Side-chain substitutions in a minibinder against a bacterial polymer-forming cytoskeletal protein

A methionine at the end of a β-strand, two places along from a cysteine, is the most distinctive residue of this site on a bacterial polymer-forming cytoskeletal protein. The binder is a 75-residue miniprotein. All structures and binding effects described here, however plausible, are computed rather than measured.

Target sequence: MLNNKKSTSSNGSENSSNSPSVNILSEGTKLKGDLSSQTDIRIAGTVEGEAVSKGKLIVTGNGKIVGNITSADADIAGRVEGEVKVSNKLTLRESAVIDGNIYTKTLIVEEGAQINGSCRMGSDAKSLSQSSDSDYVNDTKVKS

Starting binder sequence: SEKKIEKIFKKAFKKFLKALKKGKDFDEAFSEFLKDLLKLLKKSGEKFKLEFEDFDPDGMIARLNGKKFVLPWDD

The starting binder meets the target with a helix and an extended segment. From helix 2, Phe30 rests against target Met121 and Cys119, Leu34 against Ile115 and Cys119, and Leu38 against Val109 and Ile115. On the same helix, Ser31 hydrogen-bonds to the backbone of target Cys119, and Asp27 forms salt bridges with target Arg120 and Lys126. In and around strand 1, binder Phe48, Leu50, Phe52 and Asp54 pair backbone to backbone with target Glu111, Val109, Leu107 and Lys105, respectively.

Each trial makes one substitution in the best design so far, called the reference, and is judged against it.

Trial 1. Lys4Glu leaves predicted affinity about the same. The substitution reverses a charge in binder helix 1, where neither side chain keeps a steady contact with the target. Although the pose shifts, the charge seems to matter little, and the starting design remains the reference.

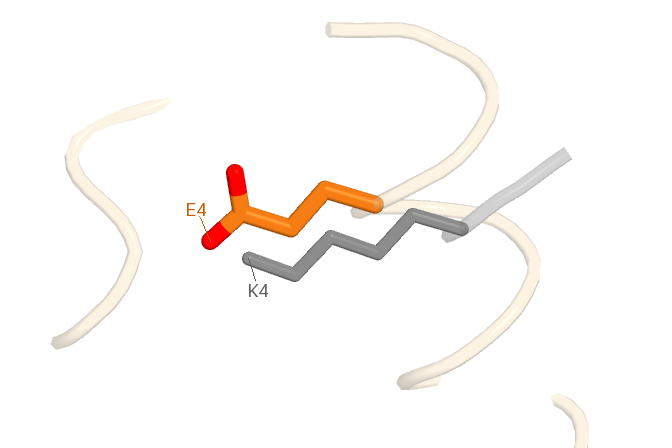
Lys4Glu, with the old side chain in gray and the new in orange; target residues, blue in other close-ups, are too distant to be drawn. The close-ups each come from a single predicted structure, whose polar contacts are dashed; the text follows the consensus of the predictions, so the two can differ.

Trial 2. With Leu38Trp, predicted binding is far weaker. Leucine in helix 2 lies against target Val109 and Ile115, whereas the tryptophan variant cannot be placed on the target with confidence. The broad, rigid indole is probably too large for the space by these aliphatic residues. Leu38 stays.

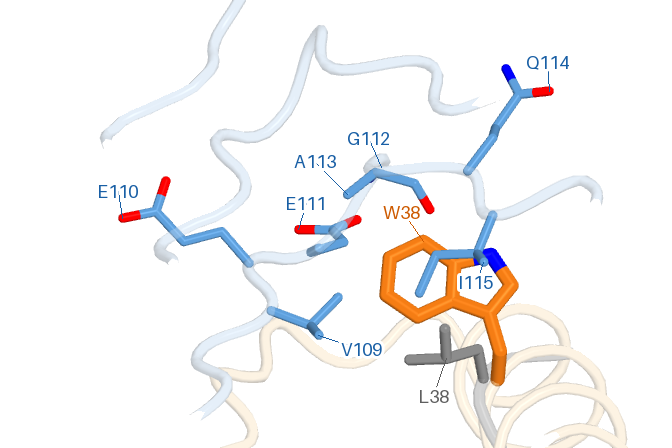
Leu38Trp laid onto the earlier pose, beside the target stretch from Val109 to Ile115.

Trial 3. Phe55Pro is computed to be favorable. In the binder loop after strand 1, proline touches target Met121 as phenylalanine did, and the pose shifts. Since the partner is unchanged, the gain may come from proline's ring, which restricts the backbone while still offering the methionine a nonpolar surface. This variant becomes the reference.

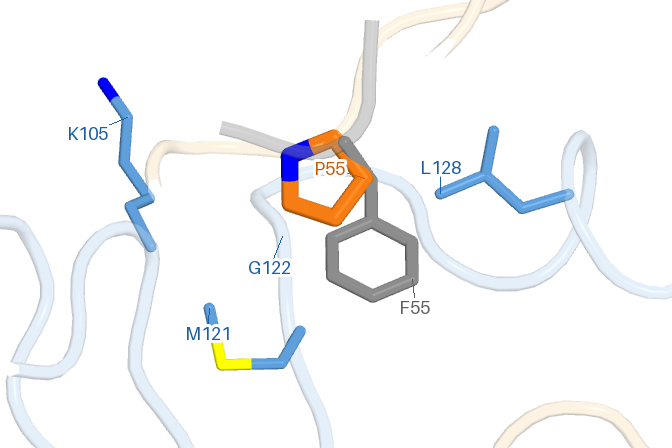
Phe55Pro near target Lys105, Met121 and Gly122, with the old binder laid onto the new pose.

Trial 4. On making Leu20Ser, predicted affinity falls. Neither residue at this helix 1 position has a lasting target contact, yet the pose moves. Leucine may help hold the binder's helices together, a role that a small polar side chain would fill poorly. The substitution is dropped.

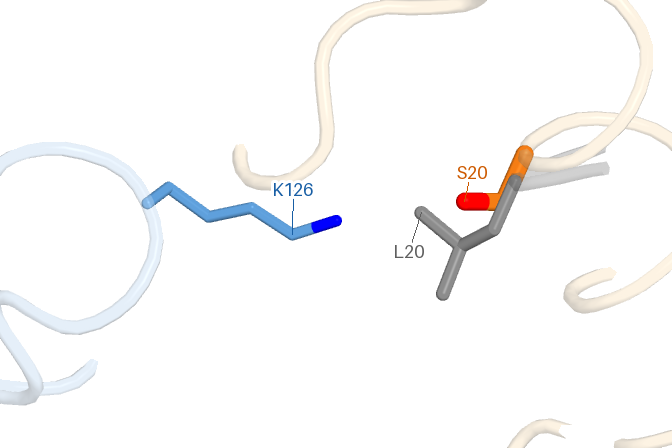
Leu20Ser, shown with target Lys126.

Trial 5. Lys14Arg makes no appreciable difference to predicted binding. The exchange preserves a positive charge in helix 1, and although the pose changes, neither side chain engages the target. Arginine's extra hydrogen-bonding capacity finds no partner there, and the reference keeps lysine.

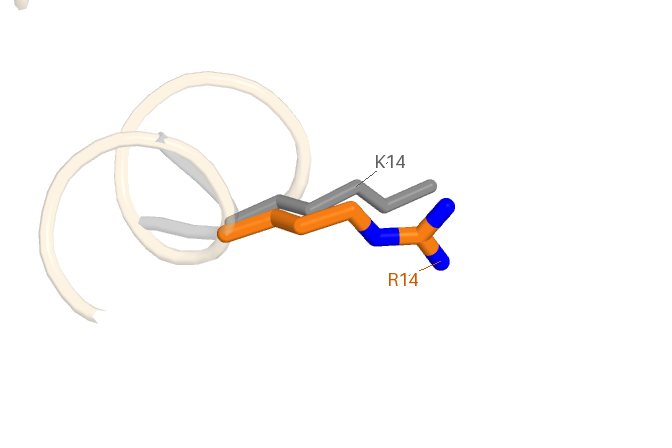
Lys14Arg, with the old binder laid onto the new pose and no target residue near enough to draw.

Trial 6. With Asp54Ser, the modelled interface deteriorates. Serine in this binder loop keeps both the backbone hydrogen bond and the contact with target Lys105, but loses aspartate's contact with target Gly122. In the shifted pose, binder Lys49 newly touches target Glu110. Aspartate may be useful because it spans two separate stretches of the target chain, and it is retained.

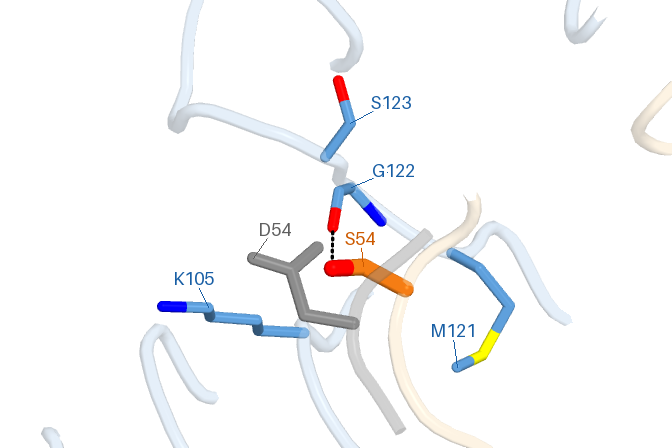
Asp54Ser among target Lys105, Gly122 and Ser123, with the old binder laid onto the new pose.

Trial 7. Leu20Asn gives weaker predicted binding. Like leucine, asparagine makes no steady target contact from helix 1. The pose shifts and binder Met60 meets target Met121, without net benefit. Asparagine is closer to leucine in size than serine is, so the shared problem is probably lost hydrophobic character. The reference is unchanged.

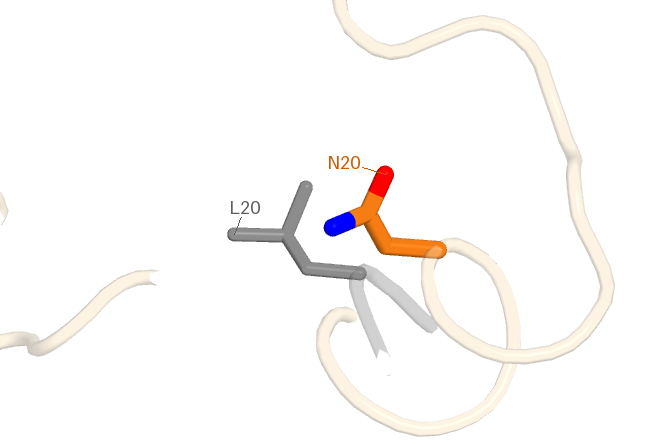
Leu20Asn, with no target residue close enough to appear.

Trial 8. With Leu20Lys, predicted affinity falls sharply. Position 20 still lies outside the interface, but the binder settles differently: Asp54 no longer rests against target Lys105, and Pro55 leaves Met121. Binder Phe52 and Met60 gain contacts with target Leu107 and Met121, respectively. A charge may disturb the binder's internal packing even more than a neutral polar group does. Leu20 is kept.

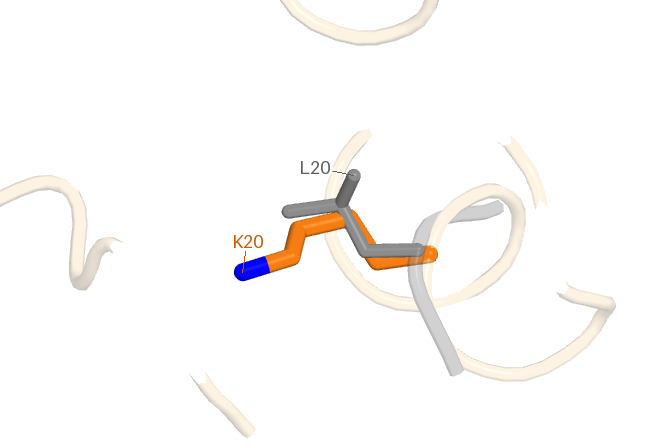
Leu20Lys, with the old binder laid onto the new pose and no target residue in range.

Trial 9. Phe30Ala is computed to be strongly unfavorable. The phenyl ring reaches from helix 2 to target Cys119 and Met121, and with alanine no reliable bound arrangement emerges. Aromatic rings associate well with polarizable, sulfur-containing side chains, and a methyl group presumably leaves this surface uncovered. Phe30 remains.

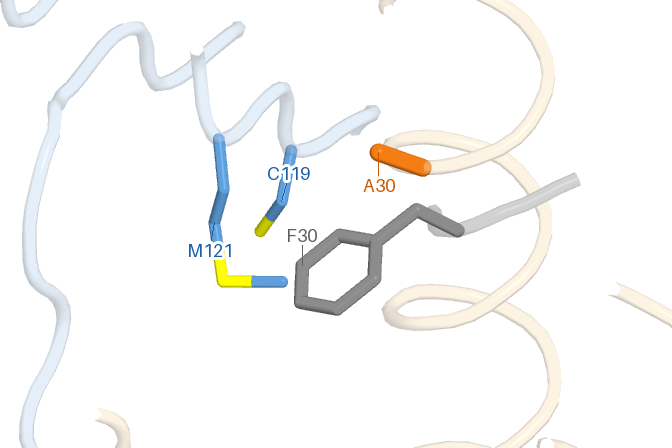
Phe30Ala opposite target Cys119 and Met121.

Trial 10. After Leu38Tyr, predicted affinity decreases greatly. In the current reference, this helix 2 leucine contacts target Val109; with tyrosine, the binder's placement becomes uncertain. Taken with the tryptophan result, this suggests a space that suits a compact aliphatic group better than a large aromatic one. Leucine is again retained.

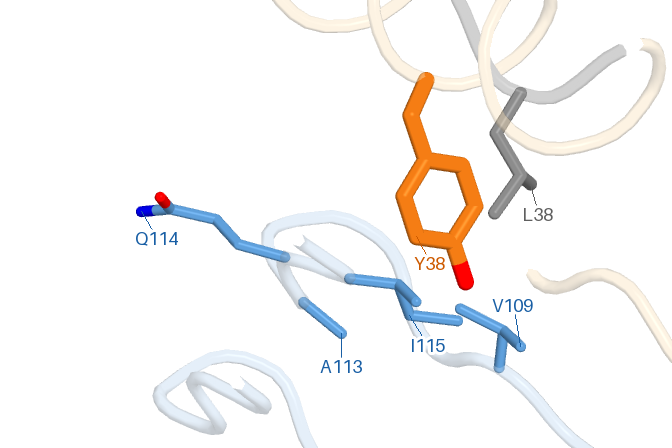
Leu38Tyr near target Val109, Ala113 and Ile115.

Trial 11. Phe48His is computed to be roughly neutral. In the loop before strand 1, histidine lies against target Glu111 and keeps the backbone hydrogen bond to it, just as phenylalanine does. The pose shifts and binder Lys47 gains a salt bridge with target Glu94, to no clear advantage. Backbone pairing, which either residue supplies, may be what counts here. The reference keeps Phe48.

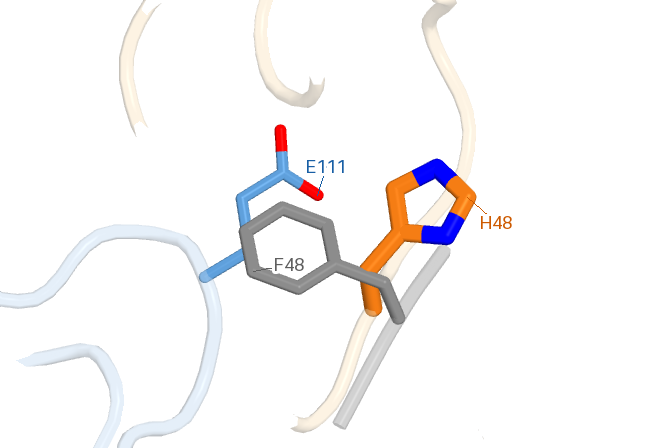
Phe48His beside target Glu111, with the old binder laid onto the new pose.

Trial 12. With Leu17Phe, predicted binding is weaker. Neither side chain at this helix 1 position holds a target contact, while binder Phe52 and Met60 both gain contact with target Met121. These additions do not explain the loss, though the larger ring may crowd the binder's own fold. The substitution is not carried forward.

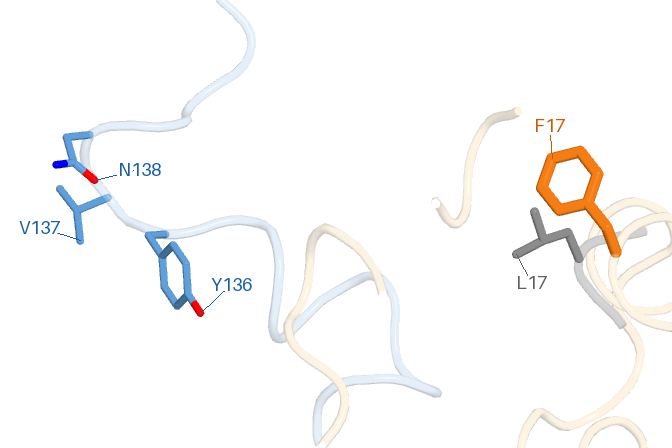
Leu17Phe, shown with target Tyr136, Val137 and Asn138.

Trial 13. Pro55Ile causes the modelled interface to deteriorate. Isoleucine does not maintain proline's contact with target Met121, and in the altered pose the neighboring Asp54 stops leaning on target Lys105. Binder Met60 reaches Met121 instead. Proline is now preferred to two larger hydrophobic residues, which points to loop shape as its likely contribution. Pro55 stays.

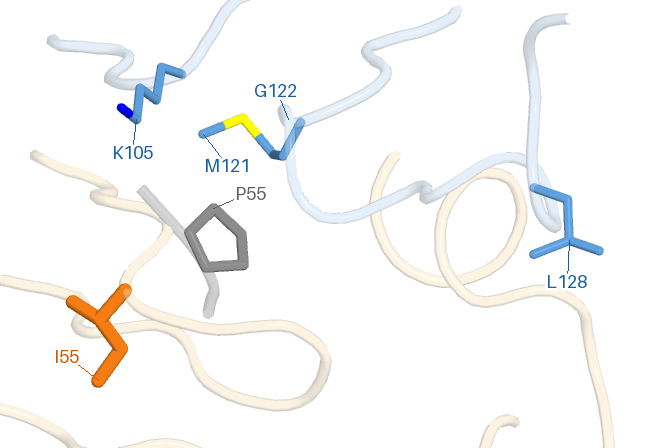
Pro55Ile near target Lys105, Met121 and Gly122.

Trial 14. With Asp27Tyr, predicted affinity decreases. Aspartate in helix 2 forms a salt bridge with target Arg120. Tyrosine, in a shifted pose, still touches that arginine, adds contacts with target Met121 and Lys126, and hydrogen-bonds to the Lys126 backbone. This wider footprint apparently fails to repay the lost charge pair, and Asp27 is kept.

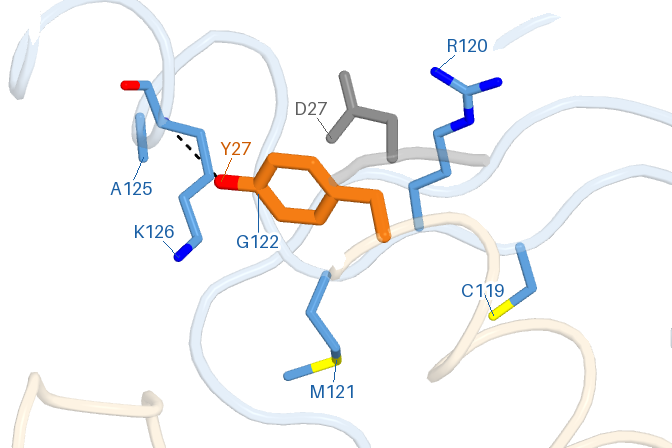
Asp27Tyr with target Arg120, Met121 and Lys126.

Trial 15. With Ser31Thr, predicted affinity rises. Both residues sit against target Ser118 and hydrogen-bond from helix 2 to the backbone of target Cys119, so the contacts alone do not account for the gain. The pose shifts, and threonine's added methyl may tighten the fit or help orient the hydroxyl. The variant, which also carries Pro55, becomes the reference.

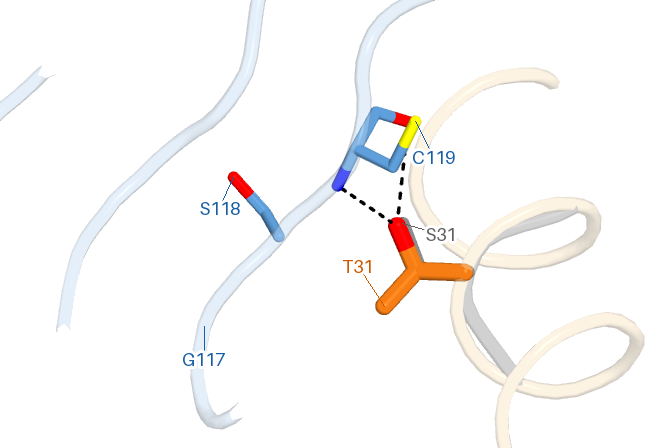
Ser31Thr against target Gly117, Ser118 and Cys119, with the old binder laid onto the new pose.

Trial 16. Glu51Thr makes predicted binding much weaker. Glutamate and threonine both contact target Ile108 from strand 1, leaving the size of the loss unexplained. Threonine generally suits β-strands, but glutamate's longer chain may cover the isoleucine better, or its charge may matter within the binder. Glu51 is retained.

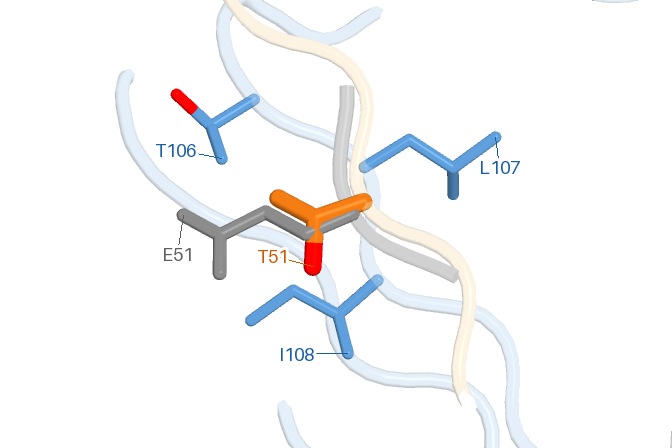
Glu51Thr alongside target Thr106, Leu107 and Ile108.

Trial 17. Leu34Val is computed to be unfavorable. Leucine extends from helix 2 to target Ile115 and Cys119, whereas valine only grazes Ile115. Binder Leu38 picks up a contact with Ile115, but this does not make up the difference. Valine is probably too short for the space, and its β-branching is less suited to a helix. The reference keeps Leu34.

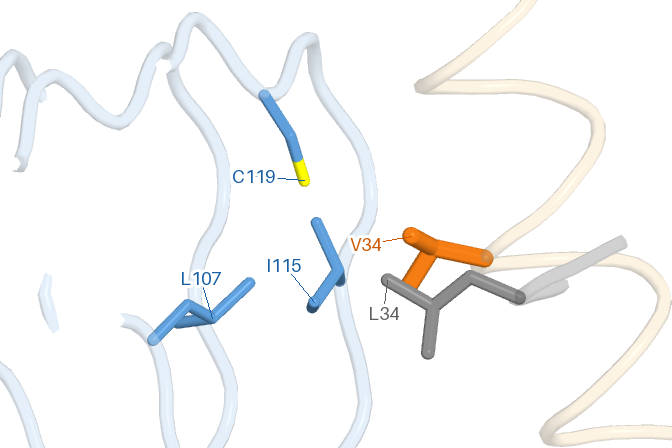
Leu34Val among target Leu107, Ile115 and Cys119.

The best design overall is that of trial 15, carrying Phe55Pro and Ser31Thr. Its predicted binding is far stronger than that of the starting design, and its interface is modelled with confidence.

Final binder sequence: SEKKIEKIFKKAFKKFLKALKKGKDFDEAFTEFLKDLLKLLKKSGEKFKLEFEDPDPDGMIARLNGKKFVLPWDD

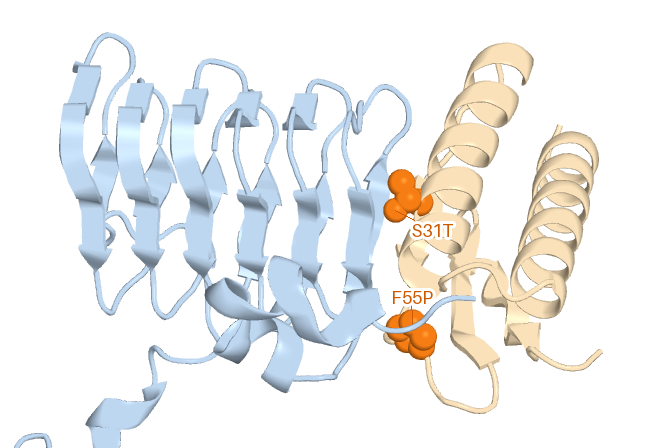
The whole final complex, with the target pale blue, the binder pale orange, and the substituted Thr31 and Pro55 side chains as orange spheres.

The predictions favor a binder that pairs its backbone with the target stretch from Lys105 to Glu111 and covers the adjacent hydrophobic surface with a helix. On that helix, they favor an aromatic ring at position 30 for target Cys119 and Met121, leucine's reach at 34 for Ile115 and Cys119, and a compact leucine at 38 for Val109. Among its polar residues, aspartate at 27 supplies a counter-charge to target Arg120, and threonine is preferred to serine at 31 for bonding to the Cys119 backbone.

Along the paired segment, binder positions 48, 50, 52 and 54 provide the backbone hydrogen bonds. Position 48 accepts phenylalanine or histidine, while the predictions favor glutamate at 51 against target Ile108, aspartate at 54 beside target Lys105, Gly122 and Ser123, and proline at 55 against target Met121.

Predicted binding suffers from large aromatics at binder position 38, shortened side chains at 30 or 34, and the neutral replacements tried at 27, 51 and 54. Away from the interface, the changes at lysines 4 and 14 are tolerated, but polar or charged residues at 20 and phenylalanine at 17 are best avoided, probably because the leucines there support the fold that presents the binding surface.